# A nanobody against flagellar protein FliS

The target was flagellar protein FliS from Alphaproteobacteria: MQHNVHQLGVQAYGAARRTQTPLRVIVELYDAMLCAVAHAKQAKLEGRPENEFRAVERATQVLLGLDGVLNHDDSRARPLAETLHAYYKTTLVQVHRARAAKSPDAELRYASVQRQILTMREAFAAVAGVPSLVAQRSEKTA

The starting nanobody, numbered sequentially rather than by an antibody scheme: EVQLVESGGGLVQAGGSLRLSCVASGINSNLAFMAWYRQPPGNERDWVATIVVPLKRYADSVKGRFTVSRDNAKNTLYLQMNSLEPEDTATYYCWDFFLKIWGQGTLVTVSS

A model of the two together, with the target as the first chain:
Amino acid sequence: MQHNVHQLGVQAYGAARRTQTPLRVIVELYDAMLCAVAHAKQAKLEGRPENEFRAVERATQVLLGLDGVLNHDDSRARPLAETLHAYYKTTLVQVHRARAAKSPDAELRYASVQRQILTMREAFAAVAGVPSLVAQRSEKTA
Amino acid sequence: EVQLVESGGGLVQAGGSLRLSCVASGINSNLAFMAWYRQPPGNERDWVATIVVPLKRYADSVKGRFTVSRDNAKNTLYLQMNSLEPEDTATYYCWDFFLKIWGQGTLVTVSS
């Protein structure tokens, strides 16, 4: 088995379907972001602003991490990178607006952010070969 | 293997409309991260539009005139081009960001 750093690097930036390991890290970060937003929403409902702040801070760090790894230097990747950058910037603003809002508006804003993140998570999961969170839900009915 | 095949190009008068299609063949194309590019005669390939579910972005030169869309049931990406101008004359390509593949291109010629 001959995997070298150059081969893994190529696979990380647009790998063939059978080597989608780097995109799995992106999906894991999306899952962490969903978890953080869910915790923030729950903390708002419980009247626990310290917990809400920490959850929003965690979501912020994940968003900054996802934004920080975008490749703006490759001309063929740049339009995707610019699109994702705008999306992360918008998402960050939406999370902080949800934190600043009062109930019940805050919960609606958090839910909207969760749906937005889930949609993109599912797109990355499909490319990465990671199971859908929606399909996993159906397994609980058996 | 995944292939992208563009169609729908042709000759059209300024002010007219065309709809380009990009059909993806292959088992695992979901068209989630796609773009349209165009190459004017004698020039480099320029970005036109990107679709990243559900996000759409457009080059400034085509905003309000071009619309990108996707039909997953038909495994097809579309570019609706309205109010065409002679400057839109180019070969149009679809691009998959993760598979890093181009289609063969379809020529659009806009006459005055």

Every structure and binding effect described here was inferred by computation, not observed in an experiment.

## The CDR loops and the target's helices

The first trial, L55I+R57Q+W95Q+K100F, greatly underperformed the starting design in silico. The binder's L55 had rested on target T83, Y87 and M120, its R57 on T83, and its W95 on R76, while K100 had no stable partner. The variant could not be placed reliably, and the loss could not be traced to any one mutation, so the start remained the reference.

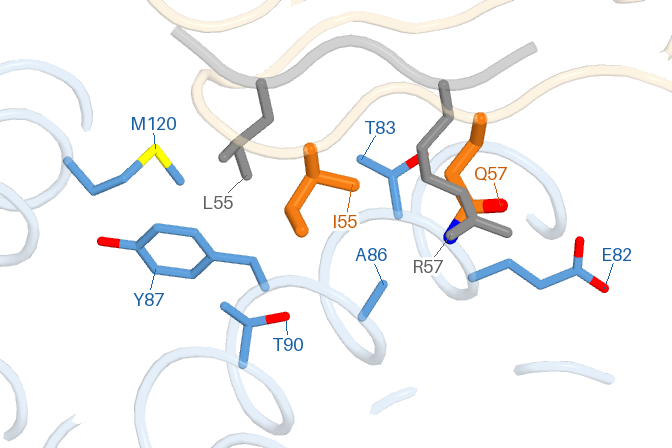
L55I and R57Q near target E82, T83, Y87 and M120, with old side chains gray, new ones orange and target residues blue. Here and below, any dashes link polar atoms that lie close in one sampled model; the description keeps to bonds found in a majority of the models.

With N28Y+N30Y+L55R+F98H, predicted binding was sharply reduced. The binder's N28 and N30 had offered little contact, but its F98 had lain against target L23, L80, F124 and V127. No dependable pose emerged, plausibly because arginine and histidine brought charge and polarity to largely hydrophobic sites.

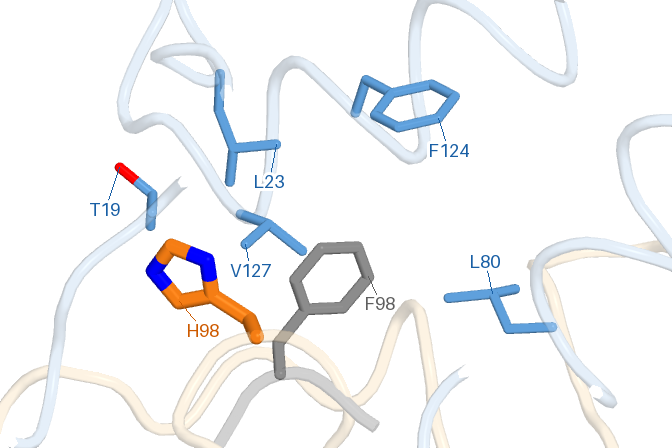
F98H beside target L23, L80, F124 and V127.

A32P+F33L ranked far lower, and its position on FliS was uncertain. In CDR1, A32 had only grazed target A123, whereas F33 had spread across L80, M120, A123, F124 and V127. Leucine may have covered that surface poorly, or proline may have distorted the loop.

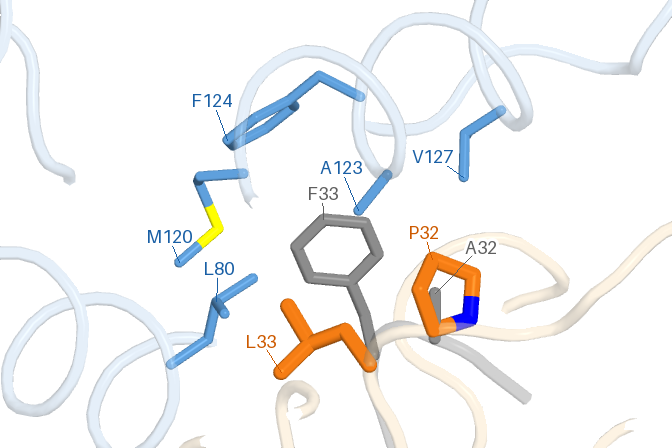
A32P and F33L overlaid on the reference pose, near target L80, M120, A123, F124 and V127.

The single mutation F97I was computed to be highly unfavorable. The ring of F97, in CDR3, had leaned on target P79 and L80, and with isoleucine no convincing complex formed. Since both side chains are hydrophobic, the site probably depended on a flat aromatic shape.

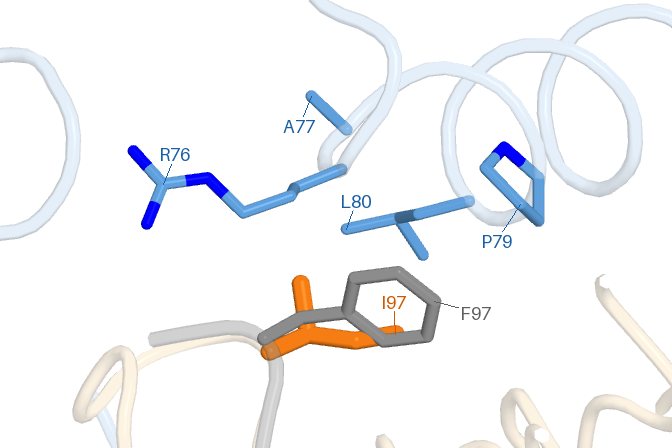
F97I overlaid on the reference pose, next to target R76, A77, P79 and L80.

## The rim of the interface and CDR3

N28E+N30Y+R57L+K100W gave a much poorer predicted binder, with no trustworthy pose. Of these binder residues, only R57 had made firm contact, with target T83, while N30 had brushed A126. Replacing two positive side chains and adding a negative one shifted the charge considerably, but the cause remained unresolved.

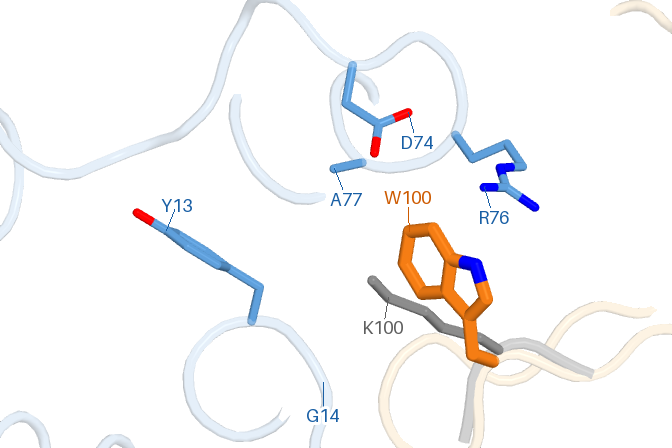
K100W overlaid on the reference pose, near target Y13, D74, R76 and A77.

N28K alone also underperformed by a wide margin in silico. The binder's N28 had no lasting contact with FliS, yet the lysine variant lacked a well-defined pose. The contacts did not explain this, a reminder that a position without a partner is not necessarily free to vary.

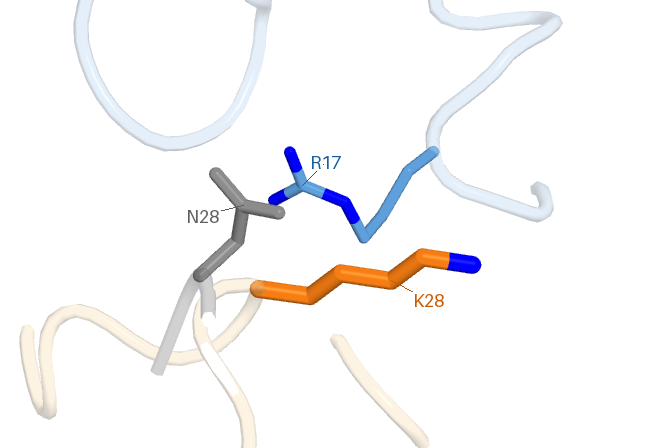
N28K overlaid on the reference pose, with target R17.

For N28V+F97Y, predicted binding was improved, and this design became the reference. The binder's V28 stayed clear of the target, while Y97 kept L80 and let go of P79. Elsewhere, binder A32 settled onto target A123 and R57 onto E82, although F98 lost F124. Tyrosine preserved the ring that isoleucine had lacked, but the gain could not be credited to either mutation alone.

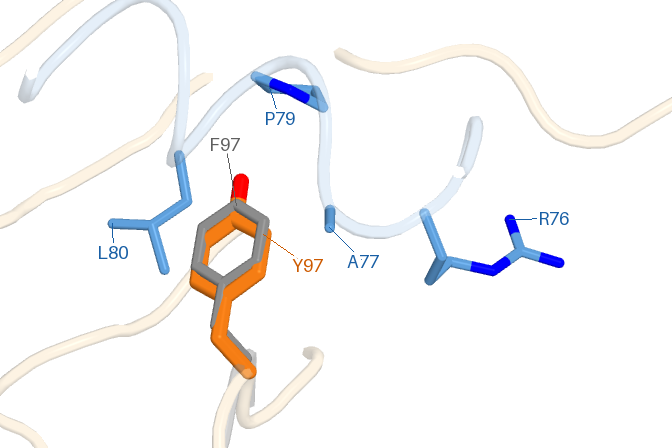
F97Y beside target R76, A77, P79 and L80.

## The surface around target L80, M120 and V127

F33E+P54T+Y97H+F98Y was computed to be strongly unfavorable. The binder's F33 had covered target A123, F124 and V127, P54 had met T119, and Y97 and F98 had shared L80. Every replacement was more polar, and the complex could no longer be modelled with confidence. Burying a glutamate among nonpolar residues was one likely cost.

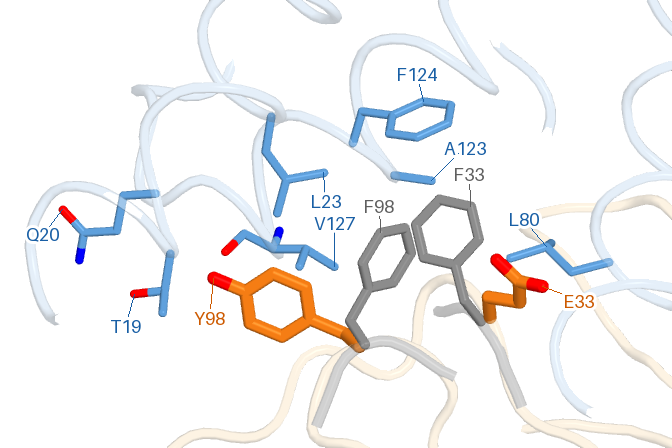
F33E and F98Y overlaid on the reference pose, among target L23, L80, A123, F124 and V127.

F33Y+L55T ranked far below the reference and yielded no reliable pose. It added a hydroxyl to the binder ring facing target A123, F124 and V127, and shortened the side chain that had reached T83, Y87 and M120. Either change could have disrupted hydrophobic packing.

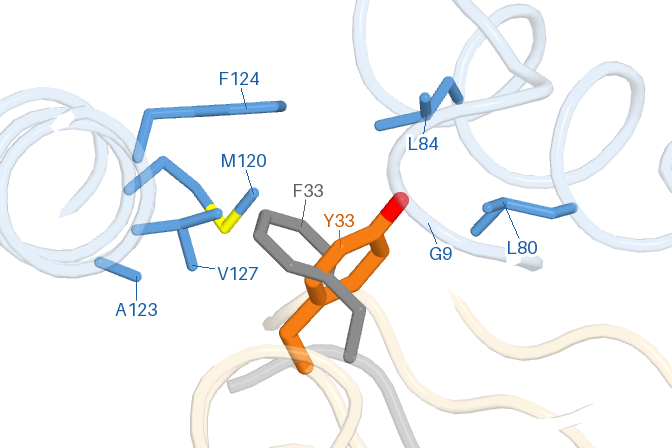
F33Y near target L80, M120, A123, F124 and V127.

V52L+P54F+K56P+Y97F substantially underperformed in silico, although it kept a defined pose. In CDR2, L52 added target L80 and L84 to valine's T83 and M120, and F54 extended from T119 to Y87, Q116 and M120. Binder P56 made no steady contact, F97 regained target P79, and V53 picked up M120. However, binder L55 lost T83 and M120, and A32 lost A123. The larger side chains may have displaced a useful neighbor, or proline may have strained the loop.

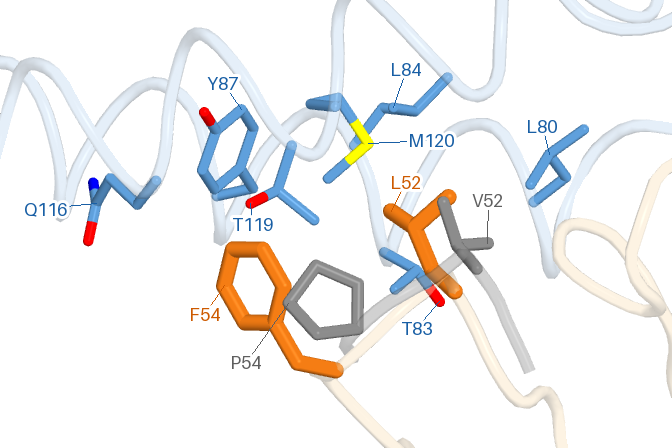
V52L and P54F against target L80, T83, L84, Y87, Q116, T119 and M120.

Predicted binding was greatly reduced by V52L+F98I. The binder's V52 had touched target T83 and M120, and its F98 had touched L23, L80 and V127. With no credible pose to inspect, the extra bulk at 52 and the missing ring at 98 both remained suspects.

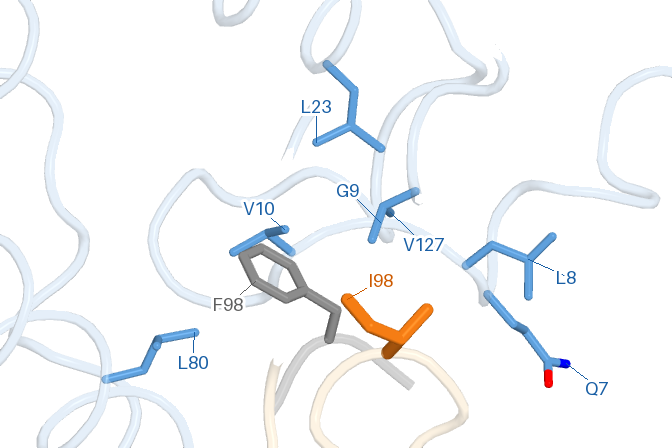
F98I near target L23, L80 and V127.

F98Y by itself made a far poorer predicted binder. The tyrosine retained target V127 but lost L23 and L80. A hydroxyl is costly to bury without a hydrogen-bond partner, which may explain why the ring no longer reached those leucines. The same substitution had been tolerated next door, at binder position 97.

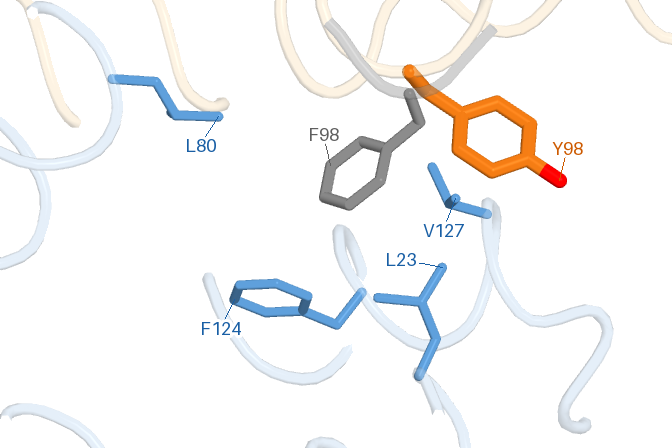
F98Y alongside target L23, L80, F124 and V127.

F33M+T50F ranked much lower, with no settled placement. Flexible methionine replaced the binder ring on target A123, F124 and V127, while a bulky ring replaced T50, which had only skimmed P79 and T83. Lost shape complementarity and crowding were both possible explanations.

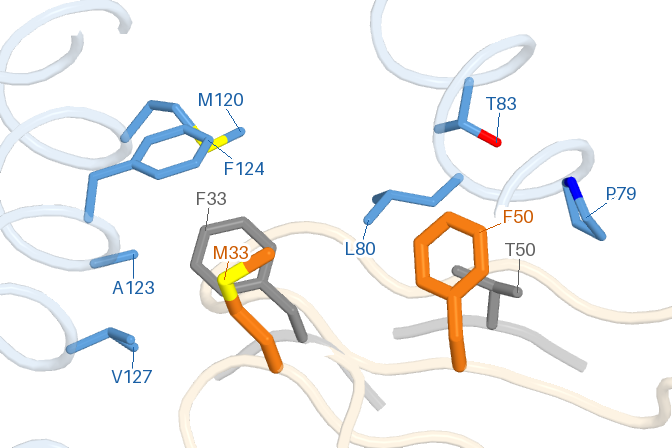
F33M and T50F near target P79, L80, T83, M120, F124 and V127.

## CDR2, CDR1 and the neighboring aromatic sites

P54F alone outperformed the reference in silico and replaced it. Where proline had met only target T119, phenylalanine also reached Y87, Q116 and M120, probably burying more surface. Binder V53 gained M120 and F98 recovered F124, while A32 lost A123 and F98 lost L80. The earlier setback that included P54F therefore seemed to come from its companion mutations or their combination with it.

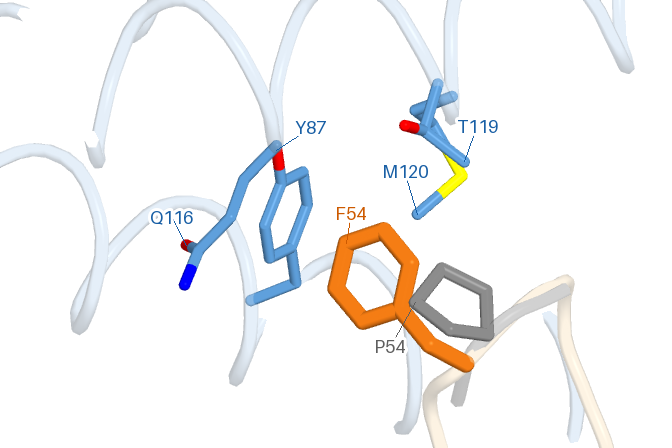
P54F against target Y87, Q116, T119 and M120.

Adding V52L to this reference was computed to be unfavorable. The binder's leucine kept target L80 and T83 and reached L84, but gave up M120. Every design containing L52 had ranked lower, suggesting that the more compact valine fitted this space better.

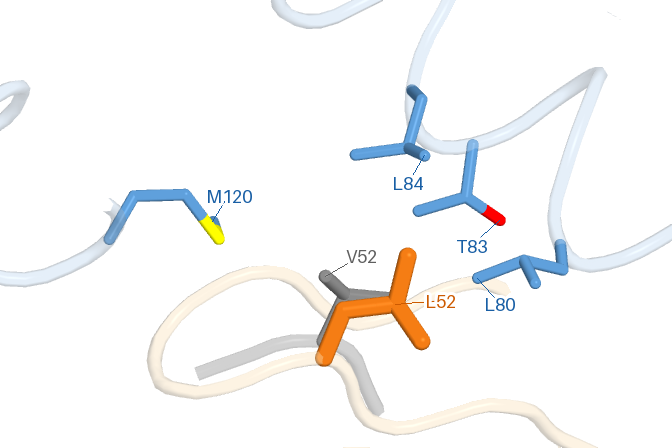
V52L among target L80, T83, L84 and M120.

S29V+N30I+V53G+F54P was a better predicted binder and became the reference. Binder I30 lay firmly against target A126 and V127, which asparagine had only brushed, while V29 had no steady partner. G53 gave up valine's hold on T119 and M120, merely grazing M120 and A123, and the restored P54 kept T119 and M120 but not Y87 or Q116. Binder V52 gained target L84 and Y97 gained A77, while R57 stopped packing against E82.

Isoleucine plausibly suited the nonpolar patch better than asparagine, and glycine may have let CDR2 settle differently. Neither idea was tested separately, but the large ring at binder position 54 was dispensable in this setting.

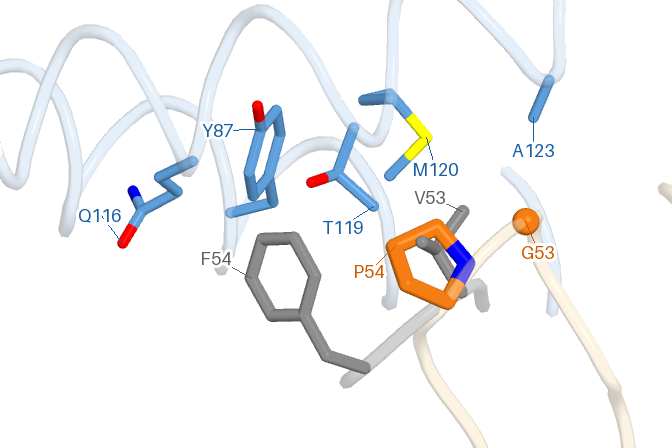
V53G and F54P near target Y87, Q116, T119, M120 and A123.

With F33Y alone, predicted binding was severely reduced. The binder's F33 had nestled against target M120, A123, F124 and V127, and adding just a hydroxyl left no dependable pose. Together with the other substitutions there, this suggested a closely fitted, nonpolar site.

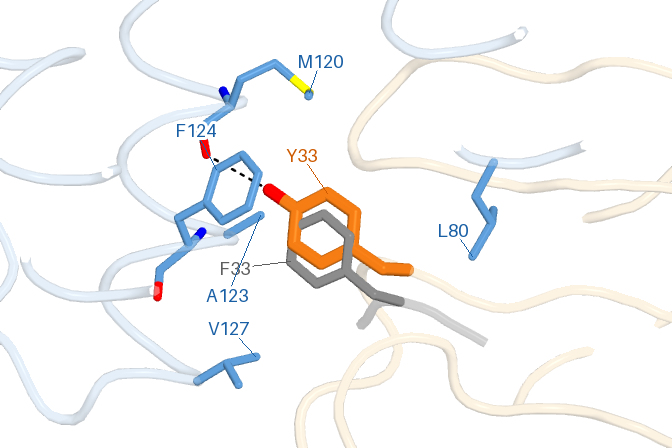
F33Y beside target L80, M120, A123, F124 and V127.

T50Y+F98I ranked far lower and could not be placed with confidence. The binder's T50 had sat lightly against target P79 and T83, while its F98 had contacted Y13, L23, F124 and V127. Tyrosine may have crowded the first site and isoleucine underfilled the second, though their effects could not be separated.

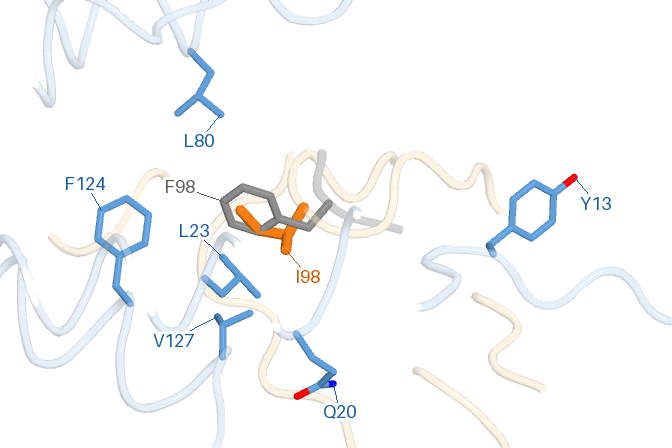
F98I near target Y13, L23, L80, F124 and V127.

## The complex as a whole

The best design carried N28V+S29V+N30I+V53G+F97Y and ranked far higher than the start, with a confidently predicted interface.

Its sequence was: EVQLVESGGGLVQAGGSLRLSCVASGIVVILAFMAWYRQPPGNERDWVATIVGPLKRYADSVKGRFTVSRDNAKNTLYLQMNSLEPEDTATYYCWDYFLKIWGQGTLVTVSS

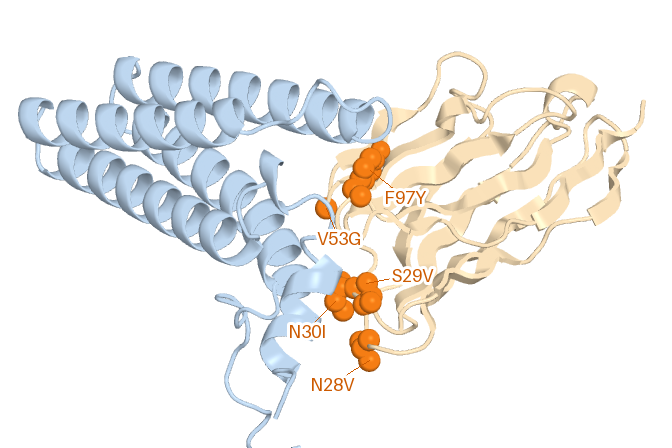
The final complex, with FliS in pale blue, the nanobody in pale orange and the side chains that differ from the start as orange spheres.

## What FliS wants from a binder

The predictions favored a hydrophobic center built on two binder phenylalanines: F33 against target M120, A123, F124 and V127, and F98 against Y13, L23, F124 and V127. Binder position 97, beside target A77 and L80, called for an aromatic ring, with tyrosine in the best design.

In CDR2, the models preferred compact V52 against target L80, T83, L84 and M120, and retained L55 against T83, Y87 and M120. Binder position 54 could cover target T119 and M120 with either phenylalanine or proline, the latter alongside G53 in the best design. At the rim, binder I30 met target A126 and V127, W47 rested on P79 and W95 on R76. Modelled salt bridges joined binder R57 to target E82 and K100 to D74, although their individual value was untested.

The clearest things to avoid, according to the predictions, were tyrosine at binder position 33 or 98, isoleucine at 97, leucine at 52 and lysine at 28. Large rings at 50 and polar residues at 55 also appeared only in poorly ranked designs, but always with other mutations, so the case against them was weaker.